An arginine stands on one of the target's helices, its positive charge surrounded by leucines. The target is an RNA polymerase sigma-70 factor from Cytophagales, or possibly one domain of it, and the binder is a 64-residue miniprotein with two helices.

Target sequence: MAALNRWSDAELSQALQENNRAAFSEIYERYWKPLYRAAYQKTRSKETAEELVQDLFVSLWQRRETVQIQELKRYLFTALKFSIIRLIESEQVHEKFVSYYQSFLATEDRDTEELLDFQDLSEAIERNLRELPEKSQEVFRLSRFEQLSIPEIAQRLQVSEKAVEYHLTRVLKHLRTHLHEIALGLMLGLWR

Starting binder: SEEKKKKIKRNLTFLKKLKEILKDMYKFAKSSGDDSEKTIILIKLAIQIVKALIKKLEKALKKA

Predicted complex (target, then binder):
């Protein structure tokens, strides 16, 4: 067998597109440290840098058949750059949300209450819920909108109470990944 | 007017549901240990904003 560590980036990229797991592993070994150092330099967090690099390689594998990589090193560092930019933008939304909170608490303007509209946020939350398996959506609806207890949901759906807890945890974890979207929607509902 | 009251009631219903969802997210984030400190703070702040909105809208409903 040819030693993959002697292959060019172009050869590794083509083999990756052909589902070669050994090529993927070689790309990872070649680039994970430089990518990690770059991510750490910008984020100053070991955990964040590790997560960014891990997510980058997961995405590379998932998209391997469709992505056209002309220069592997440039592709990887460009992908990292955009992930860091998205992270920075997310923190800016958090800071803007804090600013709106402070301003909202200071206002006594009665007329703004009539202009509030959360229909778009409500629809966004429903769209996020629809990304989950139907069973998880049903468990969440019974719990939050019909206010059934975990034992009552388990009996209604003929599943264990642990299964109900699993579904509720899954829904809440999913909604937490969309927390910045929820915060932005609250700000926009106040904007009018 | 009746239309304004209907809109305020609709917003109140939604915000009360959102408050309970956010409280549950906070509870699970604290117990699981999986979330960053910034995420937990954002959930907590979102809860405070929603509570403040509910209070303002309830006051506005009384005046309408």
């Amino acid at each position: 067998m040819a030693a993959l560590n002697r292959w060019s980036d172009a050869e590794l990229s083509q083999a990756l597109q052909e589902n070669n797991r050994a090529a993927f592993s070689e790309i990872y070994e070649r680039y994970w440290k430089p990518l990690y150092r770059a991510a750490y330099q910008k984020t100053r967090s070991k955990e964040t840098a590790e997560e960014l690099v891990q997510d980058l390689f997961v995405s590379l594998w998932q998209r391997r058949e469709t992505v056209q990589i002309q220069e592997l090193k440039r592709y990887l560092f460009t992908a990292l750059k955009f992930s860091i930019i998205r992270l920075i933008e997310s923190e800016q939304v958090h800071e803007k949300f804090v600013s709106y909170y402070q301003s909202f608490l200071a206002t006594e303007d009665r007329d703004t209450e009539e202009l509030l509209d959360f229909q778009d946020l409500s629809e966004a939350i429903e769209r996020n819920l629809r990304e989950l398996p139907e069973k998880s959506q049903e468990v969440f609806r019974l719990s939050r909108f019909e206010q059934l207890s975990i034992p009552e949901i388990a009996q209604r759906l003929q599943v264990s109470e642990k299964a109900v807890e699993y579904h509720l945890t899954r829904v809440l974890k999913h909604l937490r990944t969309h927390l910045h979207e929820i915060a932005l929607g609250l700000m926009l509902g106040l904007w009018r | 007017s009746e239309e304004k009251k209907k809109k305020i009631k609709r917003n109140l219903t939604f915000l009360k549901k959102l408050k309970e969802i956010l409280k549950d997210m906070y509870k699970f984030a604290k117990s699981s240990g999986d979330d960053s400190e910034k995420t937990i703070i954002l959930i907590k702040l979102a809860i405070q904003i929603v509570k403040a909105l509910i209070k303002k809208l309830e006051k506005a409903l009384k005046k309408a």

All structures and outcomes here are predictions about the interface, with no experiment behind them. Residues numbered up to 64 are the binder's, and higher numbers, including that arginine, R176, are the target's. Each candidate is made from the running best and compared with it.

## Positions 42 and 43

What happens when L42F and I43A enlarge one side chain on the second helix and shrink its neighbour? The candidate is predicted to bind worse. Originally, L42 rests against target H94, F97, L179 and A183, and I43 against L179. The variant cannot be placed reliably, so crowding and lost packing are only guesses. The starting design stays.

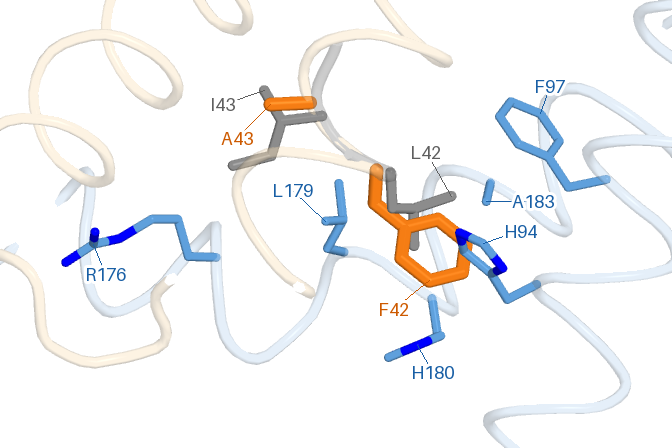
L42F and I43A laid onto the earlier pose, with old side chains gray, new ones orange, and target residues including F97 and L179 blue. Throughout, dashed lines are the polar contacts of just the one model drawn; the description keeps to bonds found in a majority of the models.

## Positions 28 and 46

How does a methionine on each helix fare, through F28M and A46M? The modelled interface improves, and both swaps carry forward. F28 and A46 only grazed the target. M28 now lies against target T169, L172, K173 and R176, while M46 reaches the hydrophobic patch of L179, I182, A183 and L186. Methionine's flexible chain probably follows these surfaces well, though either swap could account for the gain.

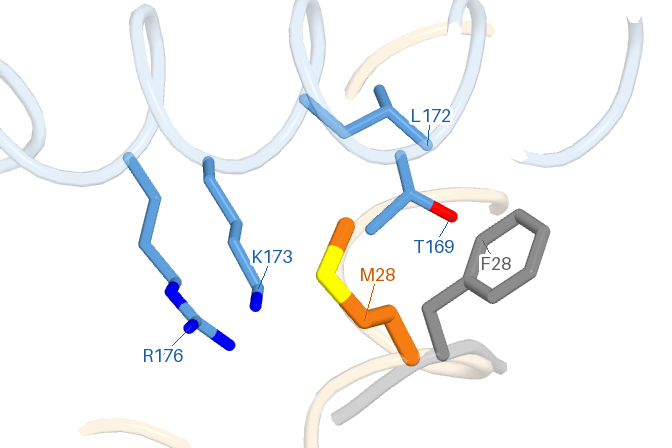
F28M beside target T169, L172, K173 and R176.

## Positions 21 and 35

What do I21W and the loop swap D35Q do together? They are predicted to impair binding and are dropped. W21 keeps the isoleucine's contact with target F140 and adds I125 and R144. Q35 still touches target R176 but, being neutral, loses the salt bridge. That loss may outweigh the extra packing, or the bulky ring may fit awkwardly.

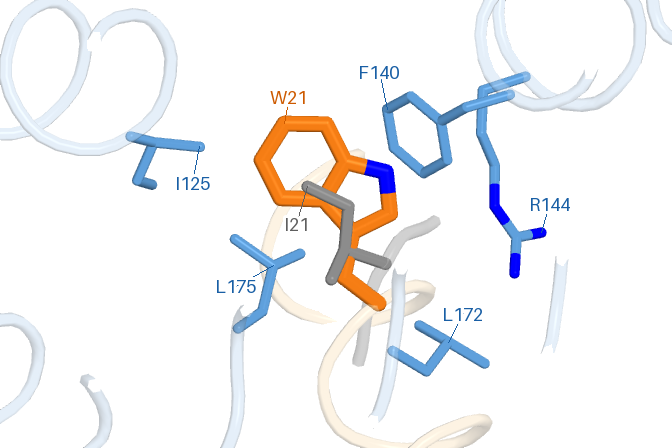
I21W among target I125, F140, R144, L172 and L175.

## Positions 42 and 56

Does a pair of glutamines, L42Q and K56Q, make a difference? The score is about level, so the running best stands. Q42 retains target F97 but lets go of L179 and A183, and Q56 meets E113 as the lysine did. The leucine's full reach seems dispensable here.

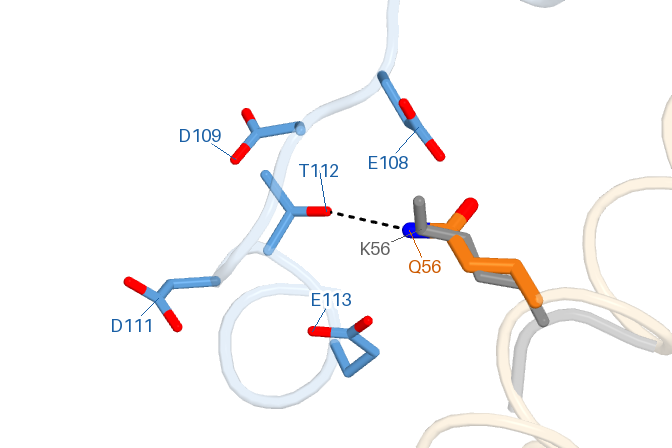
K56Q near target D109, T112 and E113.

## Position 38

What follows from reversing a charge with K38E? Predicted binding hardly changes, and the swap is not kept. In the running best, K38 hydrogen-bonds to target Q92, whereas E38 only brushes S90 and H94. A hydrogen bond that competes with water may be worth little.

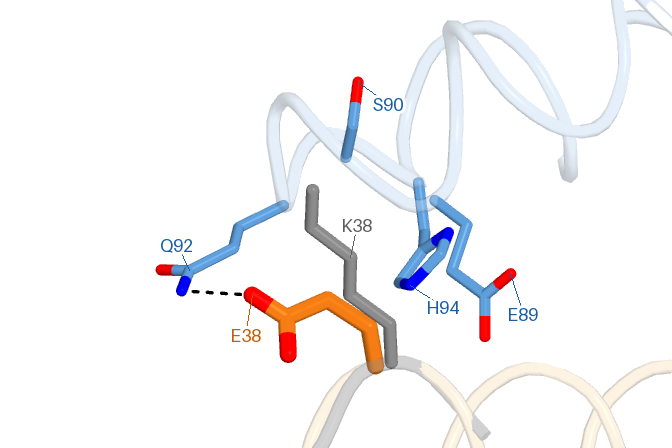
K38E near target S90, Q92 and H94, with the old binder laid onto the new pose.

## Positions 11 and 17

How does the first helix take N11L and K17Y? The candidate scores about the same and is set aside. L11 gives up a hydrogen bond to the backbone of target L116 and packs against E113, L116 and F118. Y17 adds target F140 and R144 to the lysine's contact with F145. Binder K4 and K7 also shift contacts from E114 to E113, so gains and losses may cancel.

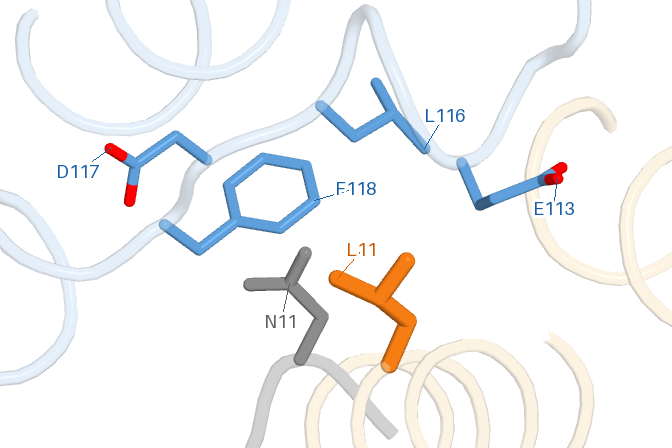
N11L beside target E113, L116, D117 and F118.

## Positions 32 and 38

What comes of the amide side chains in S32Q and K38N? The modelled interface is much as before, and neither is retained. S32 skimmed target R176, and Q32 merely skims T169 and K173. N38 loses the hydrogen bond to target Q92, again suggesting that this bond matters little.

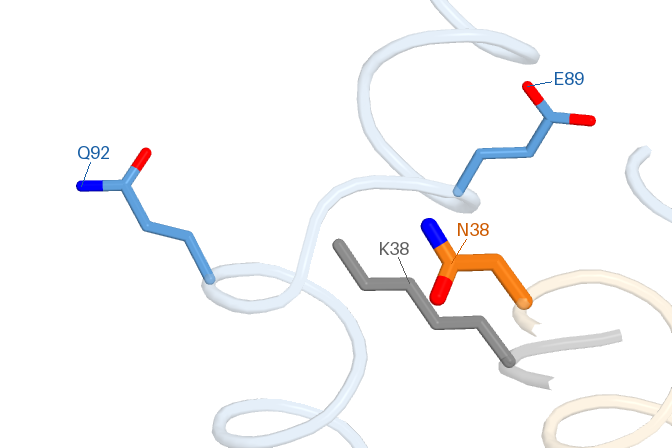
K38N with target E89 and Q92.

## Position 25

Does M25I, one hydrophobic side chain for another, matter? It is predicted to improve binding and joins the running best. Both residues sit against target L175 and R176, so the contacts do not explain the gain. The stiffer, branched isoleucine may simply fit the space more snugly.

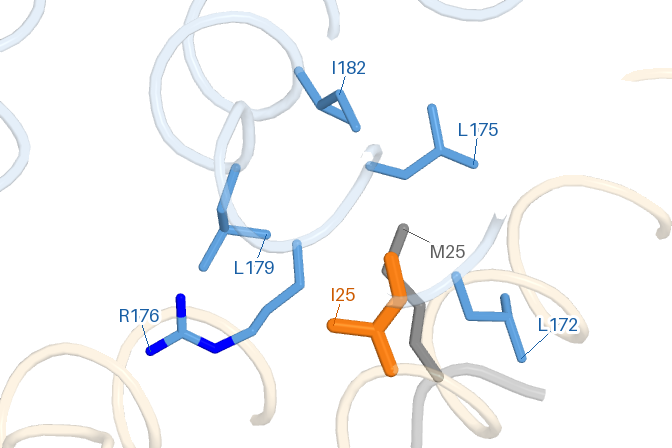
M25I among target L172, L175, R176 and L179.

## Positions 43 and 46

Where do I43R and M46A take the design? It is predicted to bind far worse, and both are discarded. R43 abandons hydrophobic contact with target L179 and brings a positive charge up to R176. Of the methionine's patch, A46 reaches only A183. Repulsion and an emptied space plausibly add up, though their shares cannot be separated.

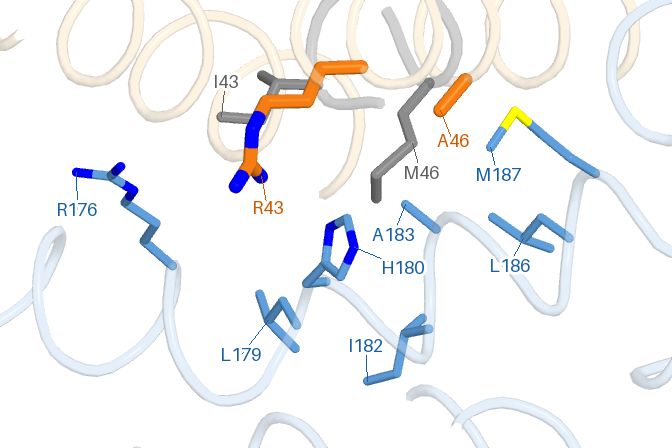
M46A and I43R facing target R176, L179, I182, A183 and L186.

## Positions 14 and 49

What is the effect of reshaping hydrophobic residues with F14I and I49L? The candidate is superior by the score and becomes the running best. I14 holds target F118, L121 and S122 but loses I125. L49 keeps target F97 and Y101 and adds F104, L186 and L190, while binder L18 gains L121 and L186. The broader packing likely helps, though neither swap is tested alone.

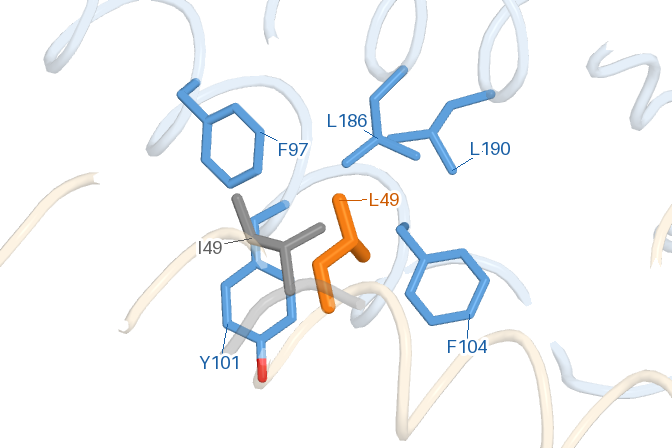
I49L amid target F97, Y101, F104, L186 and L190.

## Positions 38 and 49

What if K38E comes with L49Y? By the model, this candidate is less likely to bind, so the running best holds. E38 trades the lysine's current salt bridge to target E91 for contacts including a hydrogen bond to H94. Y49 leaves target F97, Y101, F104 and L190, keeping L186 and meeting L105 and M187. Since K38E alone made little difference earlier, the larger, more polar tyrosine is the likelier cause.

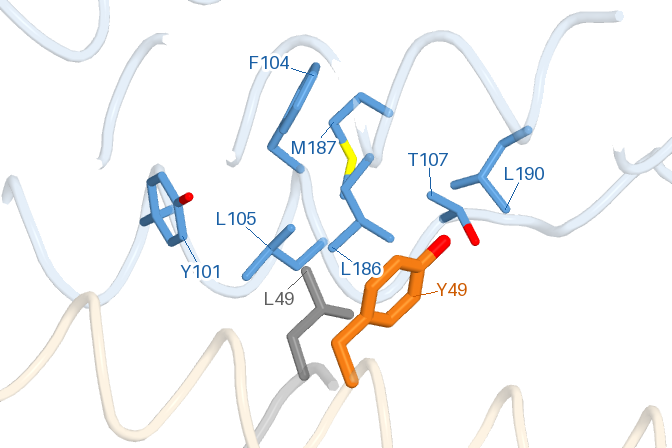
L49Y near target Y101, F104, L105, L186 and M187.

## Positions 17 and 32

How do K17I and S32E play out, removing a positive charge and adding a negative one? The modelled interface improves, and both are adopted. I17 leans on target F145 as the lysine did, but offers the ring a wholly nonpolar partner. E32 forms a salt bridge with target R176, which serine scarcely reached. Either change could contribute.

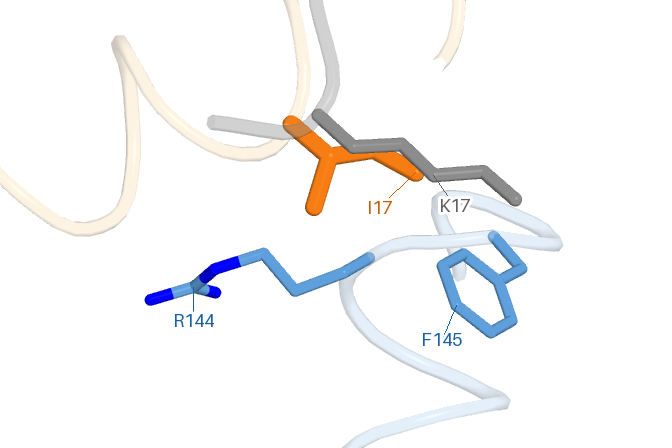
K17I beside target R144 and F145.

## Positions 45 and 56

What results from making one site polar and another aromatic, with L45Q and K56F? Predicted binding is about unchanged, and neither carries forward. Q45 moves from target H94 and F97 to V98. F56 gives up hydrogen bonds to target T112 and the D109 backbone while packing against L105, T112, E113 and L116, perhaps an even exchange.

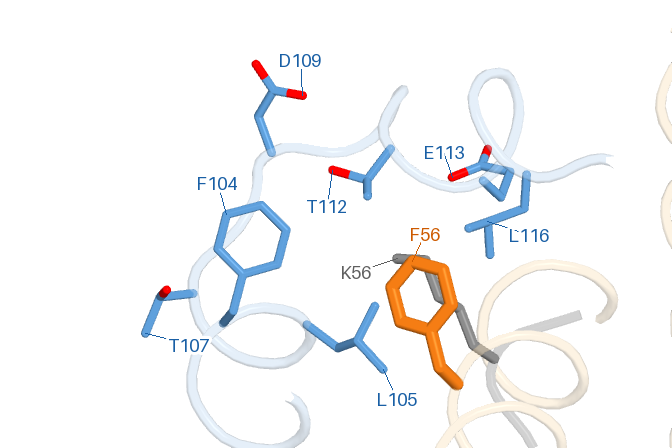
K56F among target L105, D109, T112, E113 and L116.

## Positions 45 and 46

How does the second helix respond to L45H and M46S? The candidate is inferior by the score and is left behind. H45 shifts to target V98, while little S46 loses nearly all of the methionine's contact with F97, L179, I182, A183 and L186. A similar shift at 45 was just tolerated, which points toward the loss of M46.

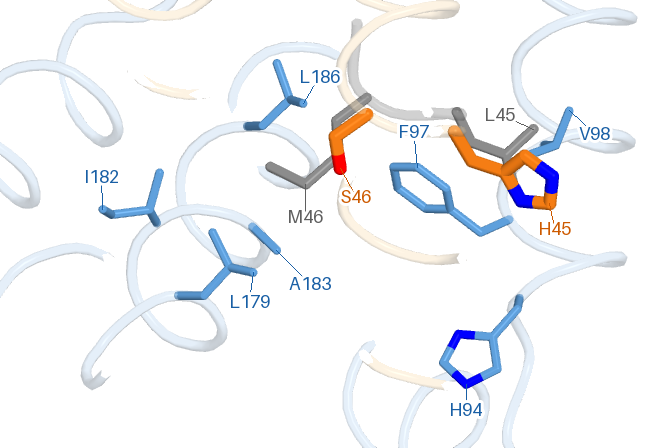
M46S and L45H with target F97, V98, L179 and L186.

## Positions 38 and 41

Do the glutamates of K38E and I41E alter the prediction? The modelled interface is about as good, and the running best remains. The salt bridge to target E91 disappears, and both glutamates only graze H94. I41 had no consistent partner on the target, so there was probably little to lose.

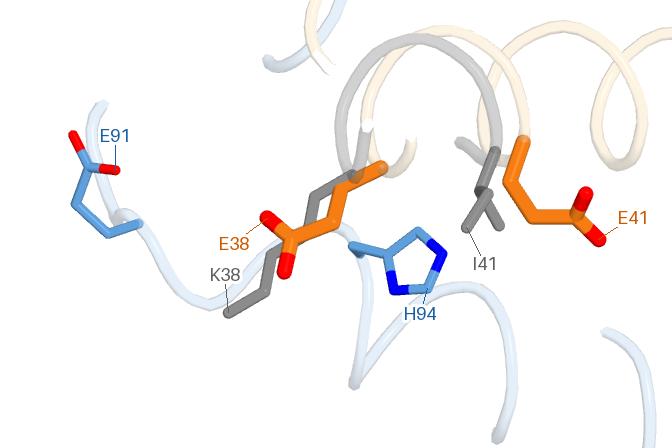
K38E and I41E near target E91 and H94.

## Positions 20 and 45

What does pairing E20S with L45Q bring? The candidate is about as likely to bind, by the model, and is not taken up. S20 hydrogen-bonds to target R144, which E20 hardly touched, and Q45 this time keeps the leucine's partners, H94 and F97. A new hydrogen bond does not guarantee a predicted gain.

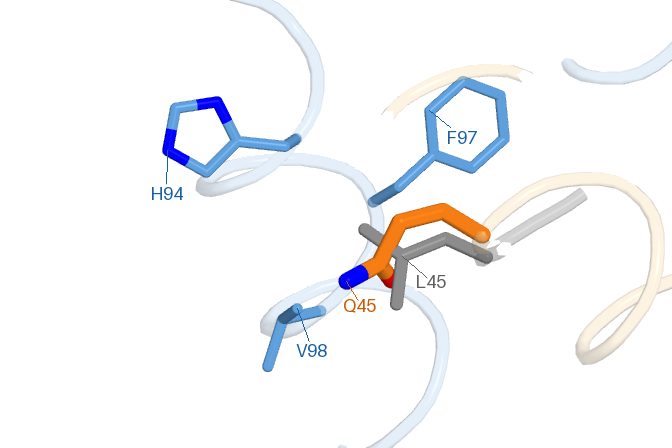
L45Q beside target H94, F97 and V98.

## Position 56

What does K56F do alone? The score barely moves, so lysine stays. The ring again replaces hydrogen bonds to target D109 and T112, and contact with F104, with new packing against L105, E113 and L116. Polar and nonpolar solutions appear comparable along this target loop.

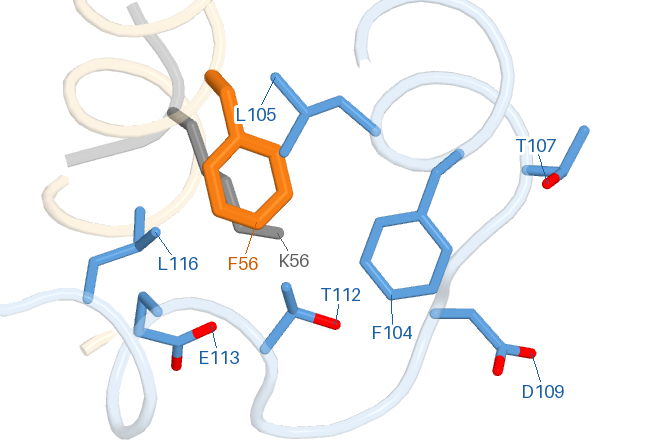
K56F with target F104, L105, D109, T112 and L116.

## Positions 24 and 60

How do D24K and A60S fare? They are predicted to impair binding, and neither is kept. D24 forms a salt bridge with target R144, whereas K24 sets a like charge beside it, though both touch L172. S60 meets target E113 just as alanine did, making the charge reversal the more plausible cause.

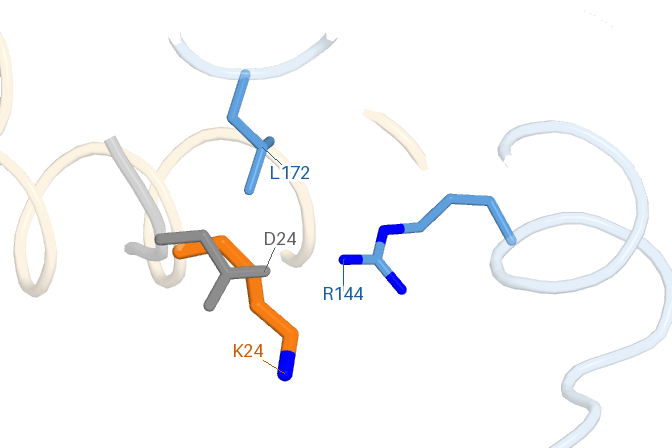
D24K beside target R144 and L172.

## What the predictions favor

The best design overall is the candidate that added K17I and S32E, and it also carries F14I, M25I, F28M, A46M and I49L. It is predicted to bind far better than the start.

Final binder: SEEKKKKIKRNLTILKILKEILKDIYKMAKSEGDDSEKTIILIKLMIQLVKALIKKLEKALKKA

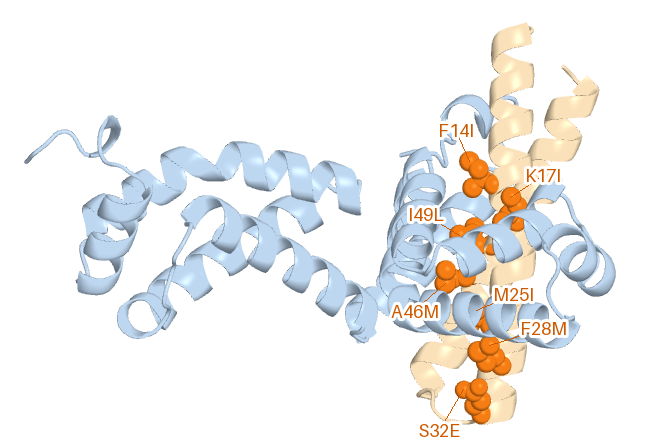
The final complex, with the target pale blue, the binder pale orange and side chains that differ from the start as orange spheres.

The predictions favor a largely aliphatic binder face. On the second helix, that means a long, flexible M46 against target L179, I182, A183 and L186, with I43 on L179 and L49 against F97, Y101 and L186. On the first, they favor isoleucines at 14, 17, 21 and 25, facing target F118, F145, F140 and L175 respectively, and methionine at 28 beside L172 and R176. Of the retained swaps, only M25I is tested alone.

They also favor acidic side chains opposite the target's arginines: D24 for R144, and E32 and D35 for R176. Binder positions 38, 45 and 56 appear more forgiving. The changes to avoid, all inferred from paired swaps, are positive charges at 24 or 43, small residues at 46, loss of the acid at 35, and bulky aromatic rings at 21, 42 or 49.